The target here is a tetratricopeptide repeat-containing protein from Bosea, possibly just one domain of it. The binder is a 78-residue minibinder with four helices. A proline-rich loop (P37 to P43) links helices 2 and 3, and a short tail follows helix 4.

Target sequence: MQASDQHAVDGRLYIAALIVVGVARKAAPDRALLLNPNSARTLQRGAWNSFYNGQYDKAVDRFRASIRASPLDPRNYNASFGIGFAFFGKECVEAAVEWLEAAMATRPSATFVHRVLASALAHLGRVEEARRAADTFLAGHPGMTVSAILETLPKNAPSYIERFAEGMRKSGIPD

Starting binder sequence: MSKKIKEAFEKAKKSFGDMINADDLDEFVEQLEDNVPEGMPPPLSLKEIKEIAKEFGLDPEEVIEVAKEQGFLDLNLD

Predicted starting complex, target first:
């Protein structure tokens, strides 16, 4: 066990735990569905998996199902964020902005959403808004860079990554 | 749930210490999601994924498959 990495931000430990969960669910898929078939979080995780595999429409469907499963869940901001990011991946950038703003309205403290909002706004040519979103992101994430953000994403993954990086740079997020 | 999977679950739970106190899989996932930083963690190399399988006593082929499906594996990180 890595005692020095017991922080809430230890990505390796988080991934390990989710892998253990995934193995358990594959071993008993009908039991897992019966125990929690409409869980908003289960739907959200499946949606993120679809997103990282470039299946943006499937991701949106699963995120919408998550919201329907628990309409007042304070974690619905994650589903709204995911829908926005999926629309960004589809190059439906106006729709992306709408959903990213809905995520921020649901949970204003989720400042990490602003890196995607800033990129989307930059691609729409809404430069002043993009800069403000970038500033908000950086205020909540001091020292963050485009390179560091990109390292959080799958390298062999969807086509959005270069557009995402370009928009973040144009919004003022440093390399 | 098999004995190996139950043991892996308990080991994962202990690695989080006081941050997660859960009695079943769904409760563990809910608390895990509540305590994880915003956004997604970076993907891992194949070597790291195999180390996780060994650490938790799980079948490496199943672990690799899950990691691919959930976007936690980047084969270009070797």
């Amino acid at each position: 066990m890595q005692a020095s990495d017991q922080h809430a931000v230890d990505g390796r430990l988080y991934i390990a735990a989710l892998i253990v969960v995934g193995v358990a669910r594959k071993a008993a898929p009908d039991r897992a569905l019966l125990l929690n078939p409409n869980s908003a979080r289960t739907l959200q995780r499946g949606a993120w998996n679809s997103f990282y595999n470039g299946q943006y429409d499937k991701a949106v469907d699963r995120f919408r199902a998550s919201i329907r499963a628990s309409p007042l869940d304070p974690r619905n901001y994650n589903a709204s964020f995911g829908i926005g990011f999926a629309f960004f991946g589809k190059e439906c950038v106006e729709a992306a902005v709408e959903w990213l703003e809905a995520a921020m309205a649901t949970r204003p403290s989720a400042t990490f959403v602003h890196r995607v909002l800033a990129s989307a706004l930059a691609h729409l040519g809404r430069v002043e808004e993009a800069r403000r979103a970038a500033d908000t992101f950086l205020a909540g994430h001091p020292g963050m860079t485009v390179s560091a953000i990109l390292e959080t994403l799958p390298k062999n993954a969807p086509s959005y990554i270069e557009r995402f990086a370009e928009g973040m740079r144009k919004s003022g997020i440093p390399d | 749930m098999s004995k190996k999977i139950k043991e892996a679950f308990e080991k994962a739970k202990k690695s989080f210490g006081d941050m997660i106190n859960a009695d079943d899989l769904d409760e563990f996932v809910e608390q895990l999601e509540d305590n994880v930083p915003e956004g997604m963690p970076p993907p891992l190399s194949l070597k790291e994924i195999k180390e996780i399988a060994k650490e938790f006593g799980l079948d490496p082929e199943e672990v690799i498959e899950v990691a691919k499906e959930q976007g936690f594996l980047d084969l270009n990180l070797d």

As for how the starting design sits, the honest answer is that the model couldn't say: it gave no placement on the target worth trusting. Everything below about structure or binding, contacts included, was computed by a prediction model, and none of it was measured in a lab.

Each step tried one or more mutations on the current lead, meaning the best design so far.

## Step 1: position 63

The mutation was V to L at position 63, in helix 4 of the binder. If the starting design is edited this way, it is predicted to bind the target less strongly. The lead stayed as it was.

Neither version had a reliable placement, so no contacts explain the result. The swap adds only a little bulk to an apolar side chain, and I wouldn't read more into it.

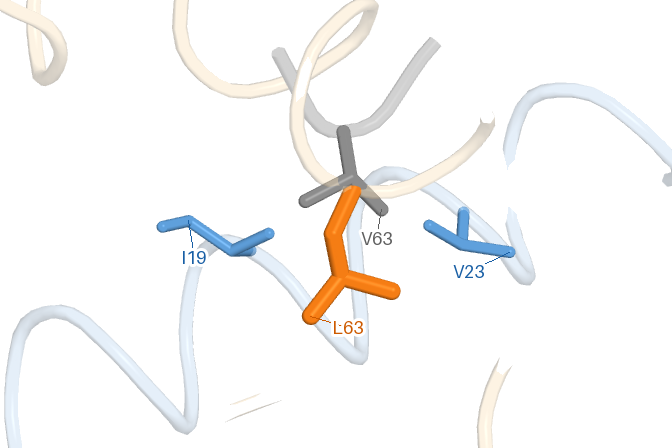
Close-up of V to L at position 63, with the old side chain in gray, the new one in orange and the target's I19 and V23 in blue. Dashes in these pictures mark polar contacts in a single prediction; the description keeps to bonds found in a majority of the models.

## Step 2: position 75

The mutation was L to E at position 75, in the binder's C-terminal tail. The variant was scored against the current lead, and its predicted binding was judged better. It became the new lead.

The old leucine had no trustworthy placement, and the new glutamate held no lasting contact with the target. The change swaps a greasy side chain for a charged one, but the contacts don't show why that helped.

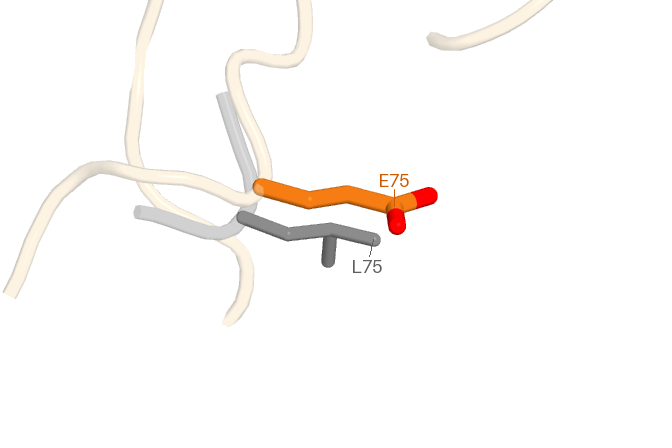
Close-up of L to E at position 75, with the old binder laid onto the new pose and no target residue close enough to be drawn.

## Step 3: position 38

The mutation was E to L at position 38, in the loop after helix 2. Against the current lead, this variant likely wins on binding, and by a large predicted margin. It was carried forward.

The binder's E38 had made a salt bridge with the target's R115. L38 gave that up, but its backbone hydrogen-bonded to R115 while its side chain rested against R115 and T152. Elsewhere, the binder's L32 gained contact with the target's A17, and E33 lost a salt bridge with R45. A plausible reason is that an apolar side chain buries more comfortably here than a charged one.

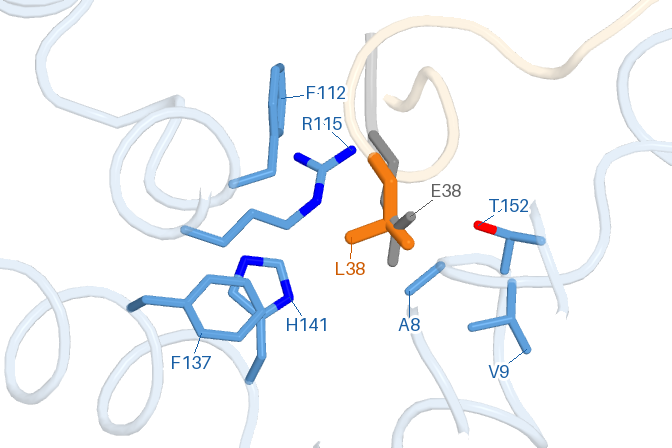
Close-up of E to L at position 38, with the target's A8, V9, F112, R115, F137, H141 and T152.

## Step 4: position 33

The mutation was E to R at position 33, in helix 2. If the current lead is edited this way, it is predicted to bind the target far less strongly. The lead was kept.

In the lead, the binder's E33 hydrogen-bonded to the target's Y14, formed a salt bridge with R41, and lay against R41 and R75. With R33, the model no longer found a dependable placement. Charge probably explains it: the mutation puts a positive side chain where the target already presents arginines.

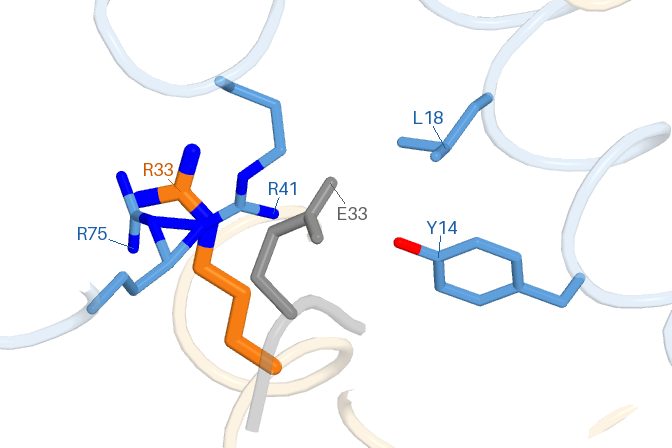
Close-up of E to R at position 33, with the variant laid onto the earlier design's pose and the target's Y14, L18, R41 and R75.

## Step 5: position 41

The mutation was P to M at position 41, in the proline-rich loop. The variant was scored against the current lead, and its predicted binding was judged far worse. It was dropped.

M41 still touched the same target residues as P41 had: G11, Y14 and I15. What moved was its backbone hydrogen bond, from the target's R45 to Y52. Nearby, the binder's L38 lost both its contacts with R115 and leaned on N78 instead, and E33 came away from R75. F9 and F16 picked up contacts with V21 and Y14, evidently not enough to compensate. Proline is the stiffer residue, so the loop may have lost the shape that held L38 in place.

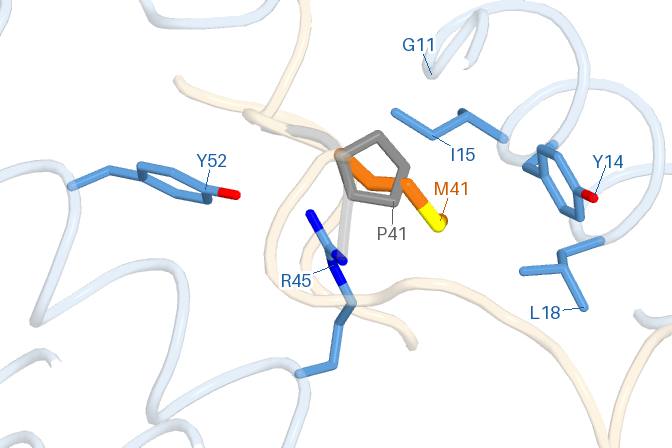
Close-up of P to M at position 41, with the target's G11, Y14, I15, L18, R45 and Y52.

## Step 6: positions 40 and 51

Two mutations came together: M to V at position 40, in the same loop, and E to L at position 51, in helix 3. Against the current lead, the pair likely loses on binding, and the predicted gap is large. The lead stood.

The binder's M40 had sat against the target's R45 and W48, with a backbone hydrogen bond to Y52. V40 touched W48, Y52 and F81 but lost that hydrogen bond. E51 had only grazed R12, and L51 held nothing steady. Valine is shorter than methionine, which may matter at position 40, but the step can't separate the two mutations. New contacts from E33 to R45 and from L44 to R12 didn't rescue the design.

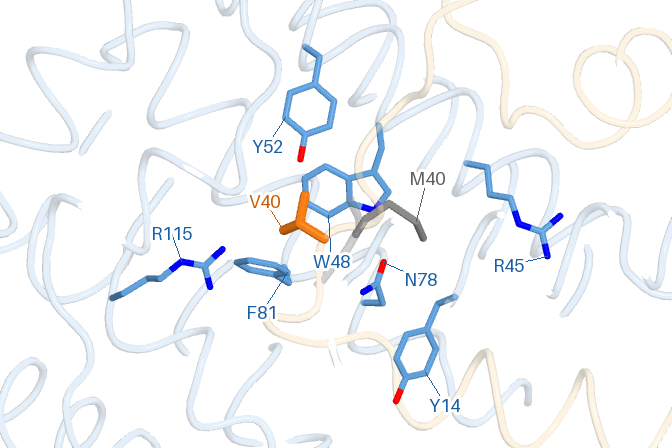
Close-up of M to V at position 40, with the target's Y14, R45, W48, Y52, N78, F81 and R115.

## Step 7: position 62

The mutation was E to T at position 62, in helix 4. If the current lead is edited this way, it is predicted to bind the target about as strongly. With no gain to bank, the lead was unchanged.

The binder's E62 made only glancing contact with the target's V23, while T62 settled against it more fully. Threonine is smaller and uncharged, and the spot seems to tolerate either residue.

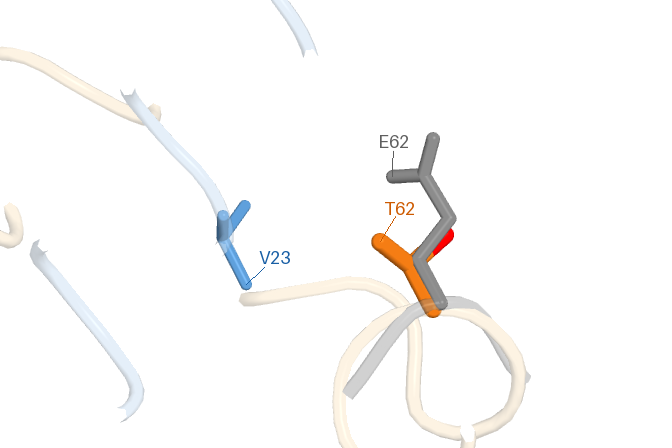
Close-up of E to T at position 62, with the target's V23.

## Step 8: positions 16, 49 and 72

Three mutations came together: F to H at position 16 in helix 1, I to V at position 49 in helix 3, and F to H at position 72 in the loop after helix 4. The variant was scored against the current lead, and its predicted binding was judged far worse. It went no further.

In the lead, the binder's F16 lay on the target's L13 and A17, and F72 covered I15, L18, I19 and R45. I49 only brushed I19. The triple variant had no dependable placement. Histidine is more polar than phenylalanine, a likely poor match for these mostly apolar patches, though the blame can't be divided among the three.

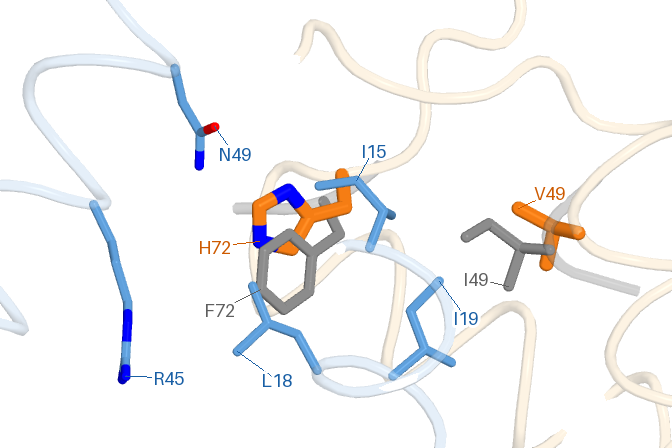
Close-up of F to H at position 72 and I to V at position 49, with the target's I15, L18, I19, R45 and N49.

## Step 9: positions 16 and 74

Two mutations came together: F to M at position 16 in helix 1, and D to S at position 74 in the tail. Against the current lead, the pair likely wins on binding. It became the new lead.

M16 kept the contact with the target's L13 but gave up A17. S74 lightly touched N49 and N53, where D74 had reached only N53. Elsewhere, the binder's F9 reached V21, E33 added a salt bridge with R45, and P37 met G11, while F72 lost I19. Methionine at least stays apolar against L13, but the gain belongs to the pair.

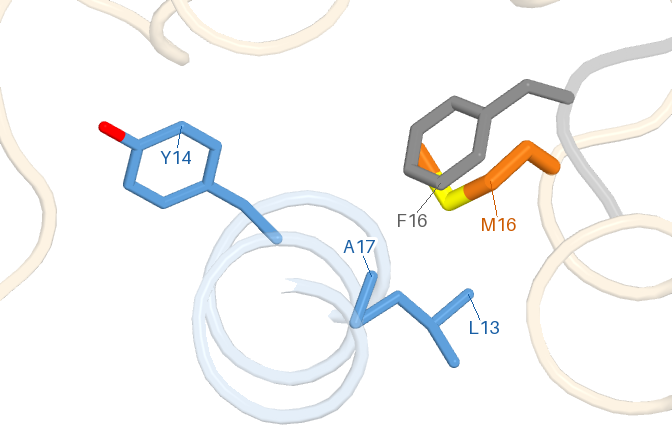
Close-up of F to M at position 16, with the target's L13, Y14 and A17.

## Step 10: positions 25, 66 and 69

Three mutations came together: L to P at position 25 in helix 2, and V to K at position 66 and E to D at position 69, both in helix 4. If the current lead is edited this way, it is predicted to bind the target far less strongly. The lead held.

The binder's L25 had packed against the target's V21 and A24, and P25 only skimmed V21 and R25. K66 kept I19 and G22 but lost V23. E69 had paired with K26 and touched L35, while D69 held nothing steady. Contacts from P37, L58 and L73 disappeared too. Proline tends to disrupt helices, so it is one suspect among three.

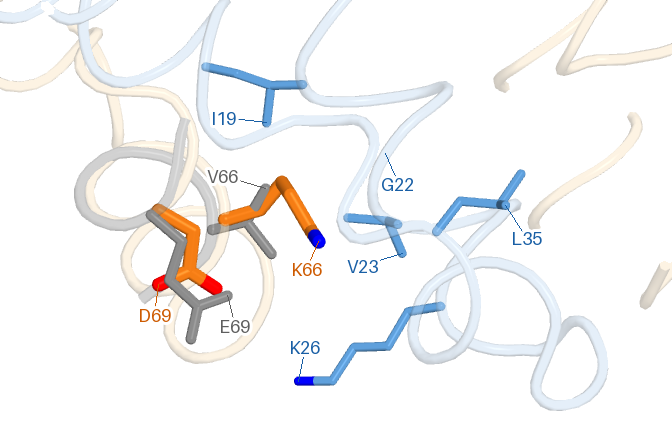
Close-up of V to K at position 66 and E to D at position 69, with the target's I19, G22, V23, K26 and L35.

## Step 11: positions 65, 69 and 76

Three mutations came together: E to Y at position 65 and E to T at position 69 in helix 4, and N to Y at position 76 in the tail. The variant was scored against the current lead, and its predicted binding was judged better. It became the new lead.

E65 and E69 had both formed salt bridges with the target's K26. Y65 instead lay over K26 and L35, T69 lightly touched L35, P37 and T42, and the binder's E62 took over the salt bridge with K26. Y76 covered N49 as well as N53. Some hydrogen bonds from Q70 and G71 were lost. The tyrosines offer broad aromatic surfaces, which may outweigh those losses, but no single mutation can claim the gain.

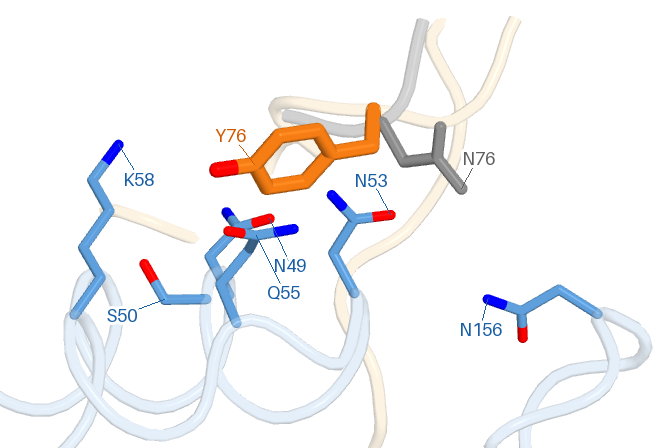
Close-up of N to Y at position 76, with the target's N49, S50, N53, Q55, K58 and N156.

## Step 12: positions 8 and 33

Two mutations came together: A to M at position 8 in helix 1, and E to D at position 33 in helix 2. Against the current lead, the pair likely loses on binding, again by a wide predicted margin. The lead remained.

The binder's E33 had by now bonded to the target's Y14, touched R75, and made salt bridges with both R41 and R45. D33 kept only R41. Aspartate has the same charge on a shorter side chain, so reach is the likely problem. A8 had merely brushed V20, and M8 held nothing steady. I5 and F9 also lost their contacts with V23, A24 and V21, so position 8 may share the blame.

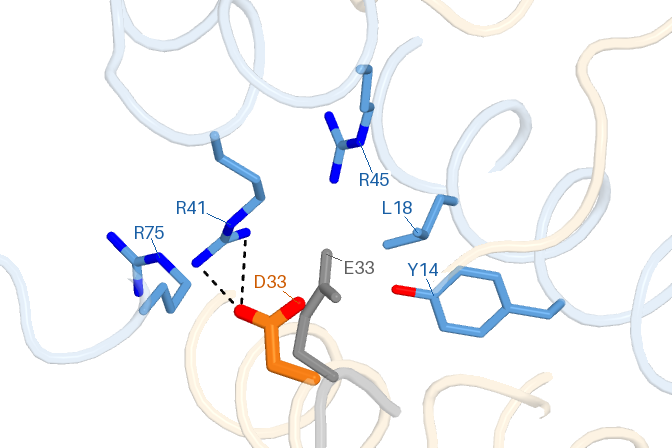
Close-up of E to D at position 33, with the target's Y14, L18, R41, R45 and R75.

## Step 13: position 9

The mutation was F to Q at position 9, in helix 1. If the current lead is edited this way, it is predicted to bind the target less strongly. The lead was retained.

The binder's F9 had packed against the target's V21, and Q9 shifted to A24. A12 and M16 gained contacts with V20 and A17, but M19, F28 and P37 each lost one. A polar side chain is probably a poorer partner for this apolar surface.

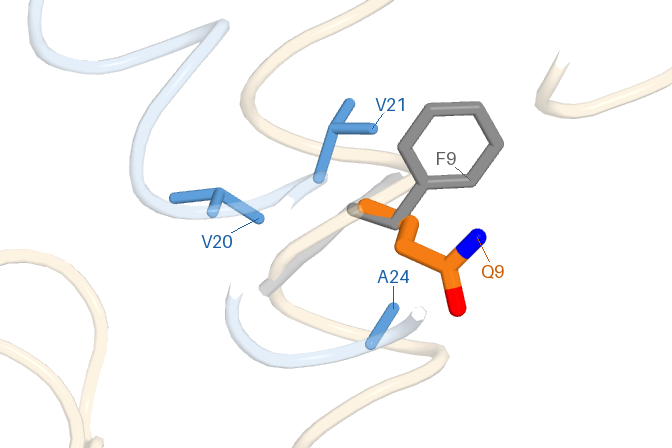
Close-up of F to Q at position 9, with the target's V20, V21 and A24.

## Step 14: positions 28 and 56

Two mutations came together: F to Y at position 28 in helix 2, and F to L at position 56 in helix 3. The variant was scored against the current lead, and its predicted binding was judged far worse. It was set aside.

The binder's F28 had touched the target's A17 and V21, and Y28 kept only V21. F56 had covered A16 and V20, and L56 just grazed V20. I5 also lost V23 and A24. One mutation adds a polar group and the other removes an aromatic ring. Either could hurt an apolar contact, and the step doesn't say which did.

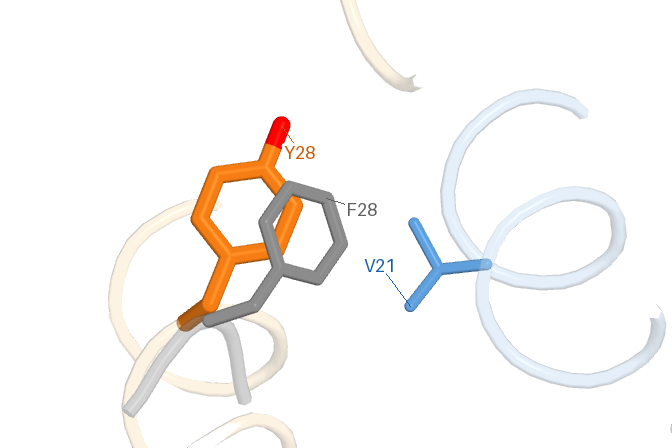
Close-up of F to Y at position 28, with the old binder laid onto the new pose and the target's V21.

## Step 15: positions 25 and 32

Two mutations came together, both in helix 2: L to I at position 25 and L to P at position 32. Against the current lead, the pair likely loses on binding, with a large predicted drop. The lead was not replaced.

I25 kept the target's V21 but traded A24 for R25. L32 had packed against Y14, A17 and L18, and P32 was left with a backbone hydrogen bond to Y14. The neighboring E33 lost its hydrogen bond to Y14, and D34 its salt bridge with R75. Proline's tendency to disturb helices would fit that, though position 25 changed as well.

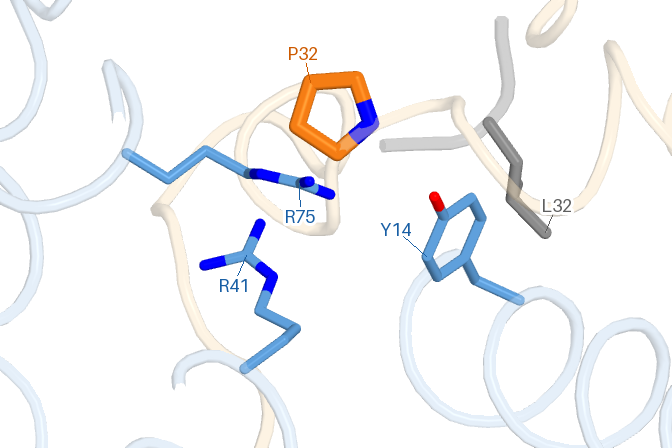
Close-up of L to P at position 32, with the old binder laid onto the new pose and the target's Y14, R41 and R75.

## Where it ended up

The overall best was the step 11 design, predicted to bind far better than the start and, unlike it, given a confident placement. It carries L75E, E38L, F16M, D74S, E65Y, E69T and N76Y.

Final binder sequence: MSKKIKEAFEKAKKSMGDMINADDLDEFVEQLEDNVPLGMPPPLSLKEIKEIAKEFGLDPEEVIYVAKTQGFLSEYLD

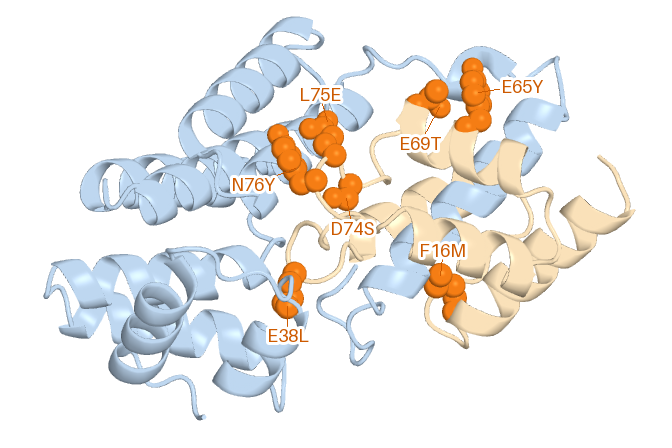
The whole final complex, with the target in pale blue, the binder in pale orange and the side chains that differ from the start as orange spheres.

## What this target wants from a binder

The predictions favor an apolar face on the binder's helices 1 and 2, set against the target's L13, Y14, A17, L18, V21 and A24. F9 is the clearest case, since glutamine lost there on its own. L25, F28 and L32 look important too, as does F56 in helix 3, but their changes were only tested in combination. At position 16, methionine came in with a winning pair and histidine with a losing trio.

Beside that face, the target is rich in arginine. Position 33 favors glutamate: arginine lost badly alone, and the shorter aspartate lost alongside A8M. In the final model, E30 and D34 also form salt bridges with arginines here.

In the loop, the predictions favor leucine at 38 and proline at 41, both from single mutations. M40 is probably worth keeping, with less certainty.

Around helix 4 and the tail, F72 and V66 cover apolar ground, and their polar replacements appeared only in losing groups. Tyrosines at 65 and 76 arrived with threonine at 69 in a group that gained. Glutamate at 75 helped alone, and in the final model it pairs with the target's R62. Position 62 tolerated threonine.

What to avoid, by these predictions, is positive charge near the target's arginines, polar side chains on the apolar face, and, more tentatively, proline inside helix 2.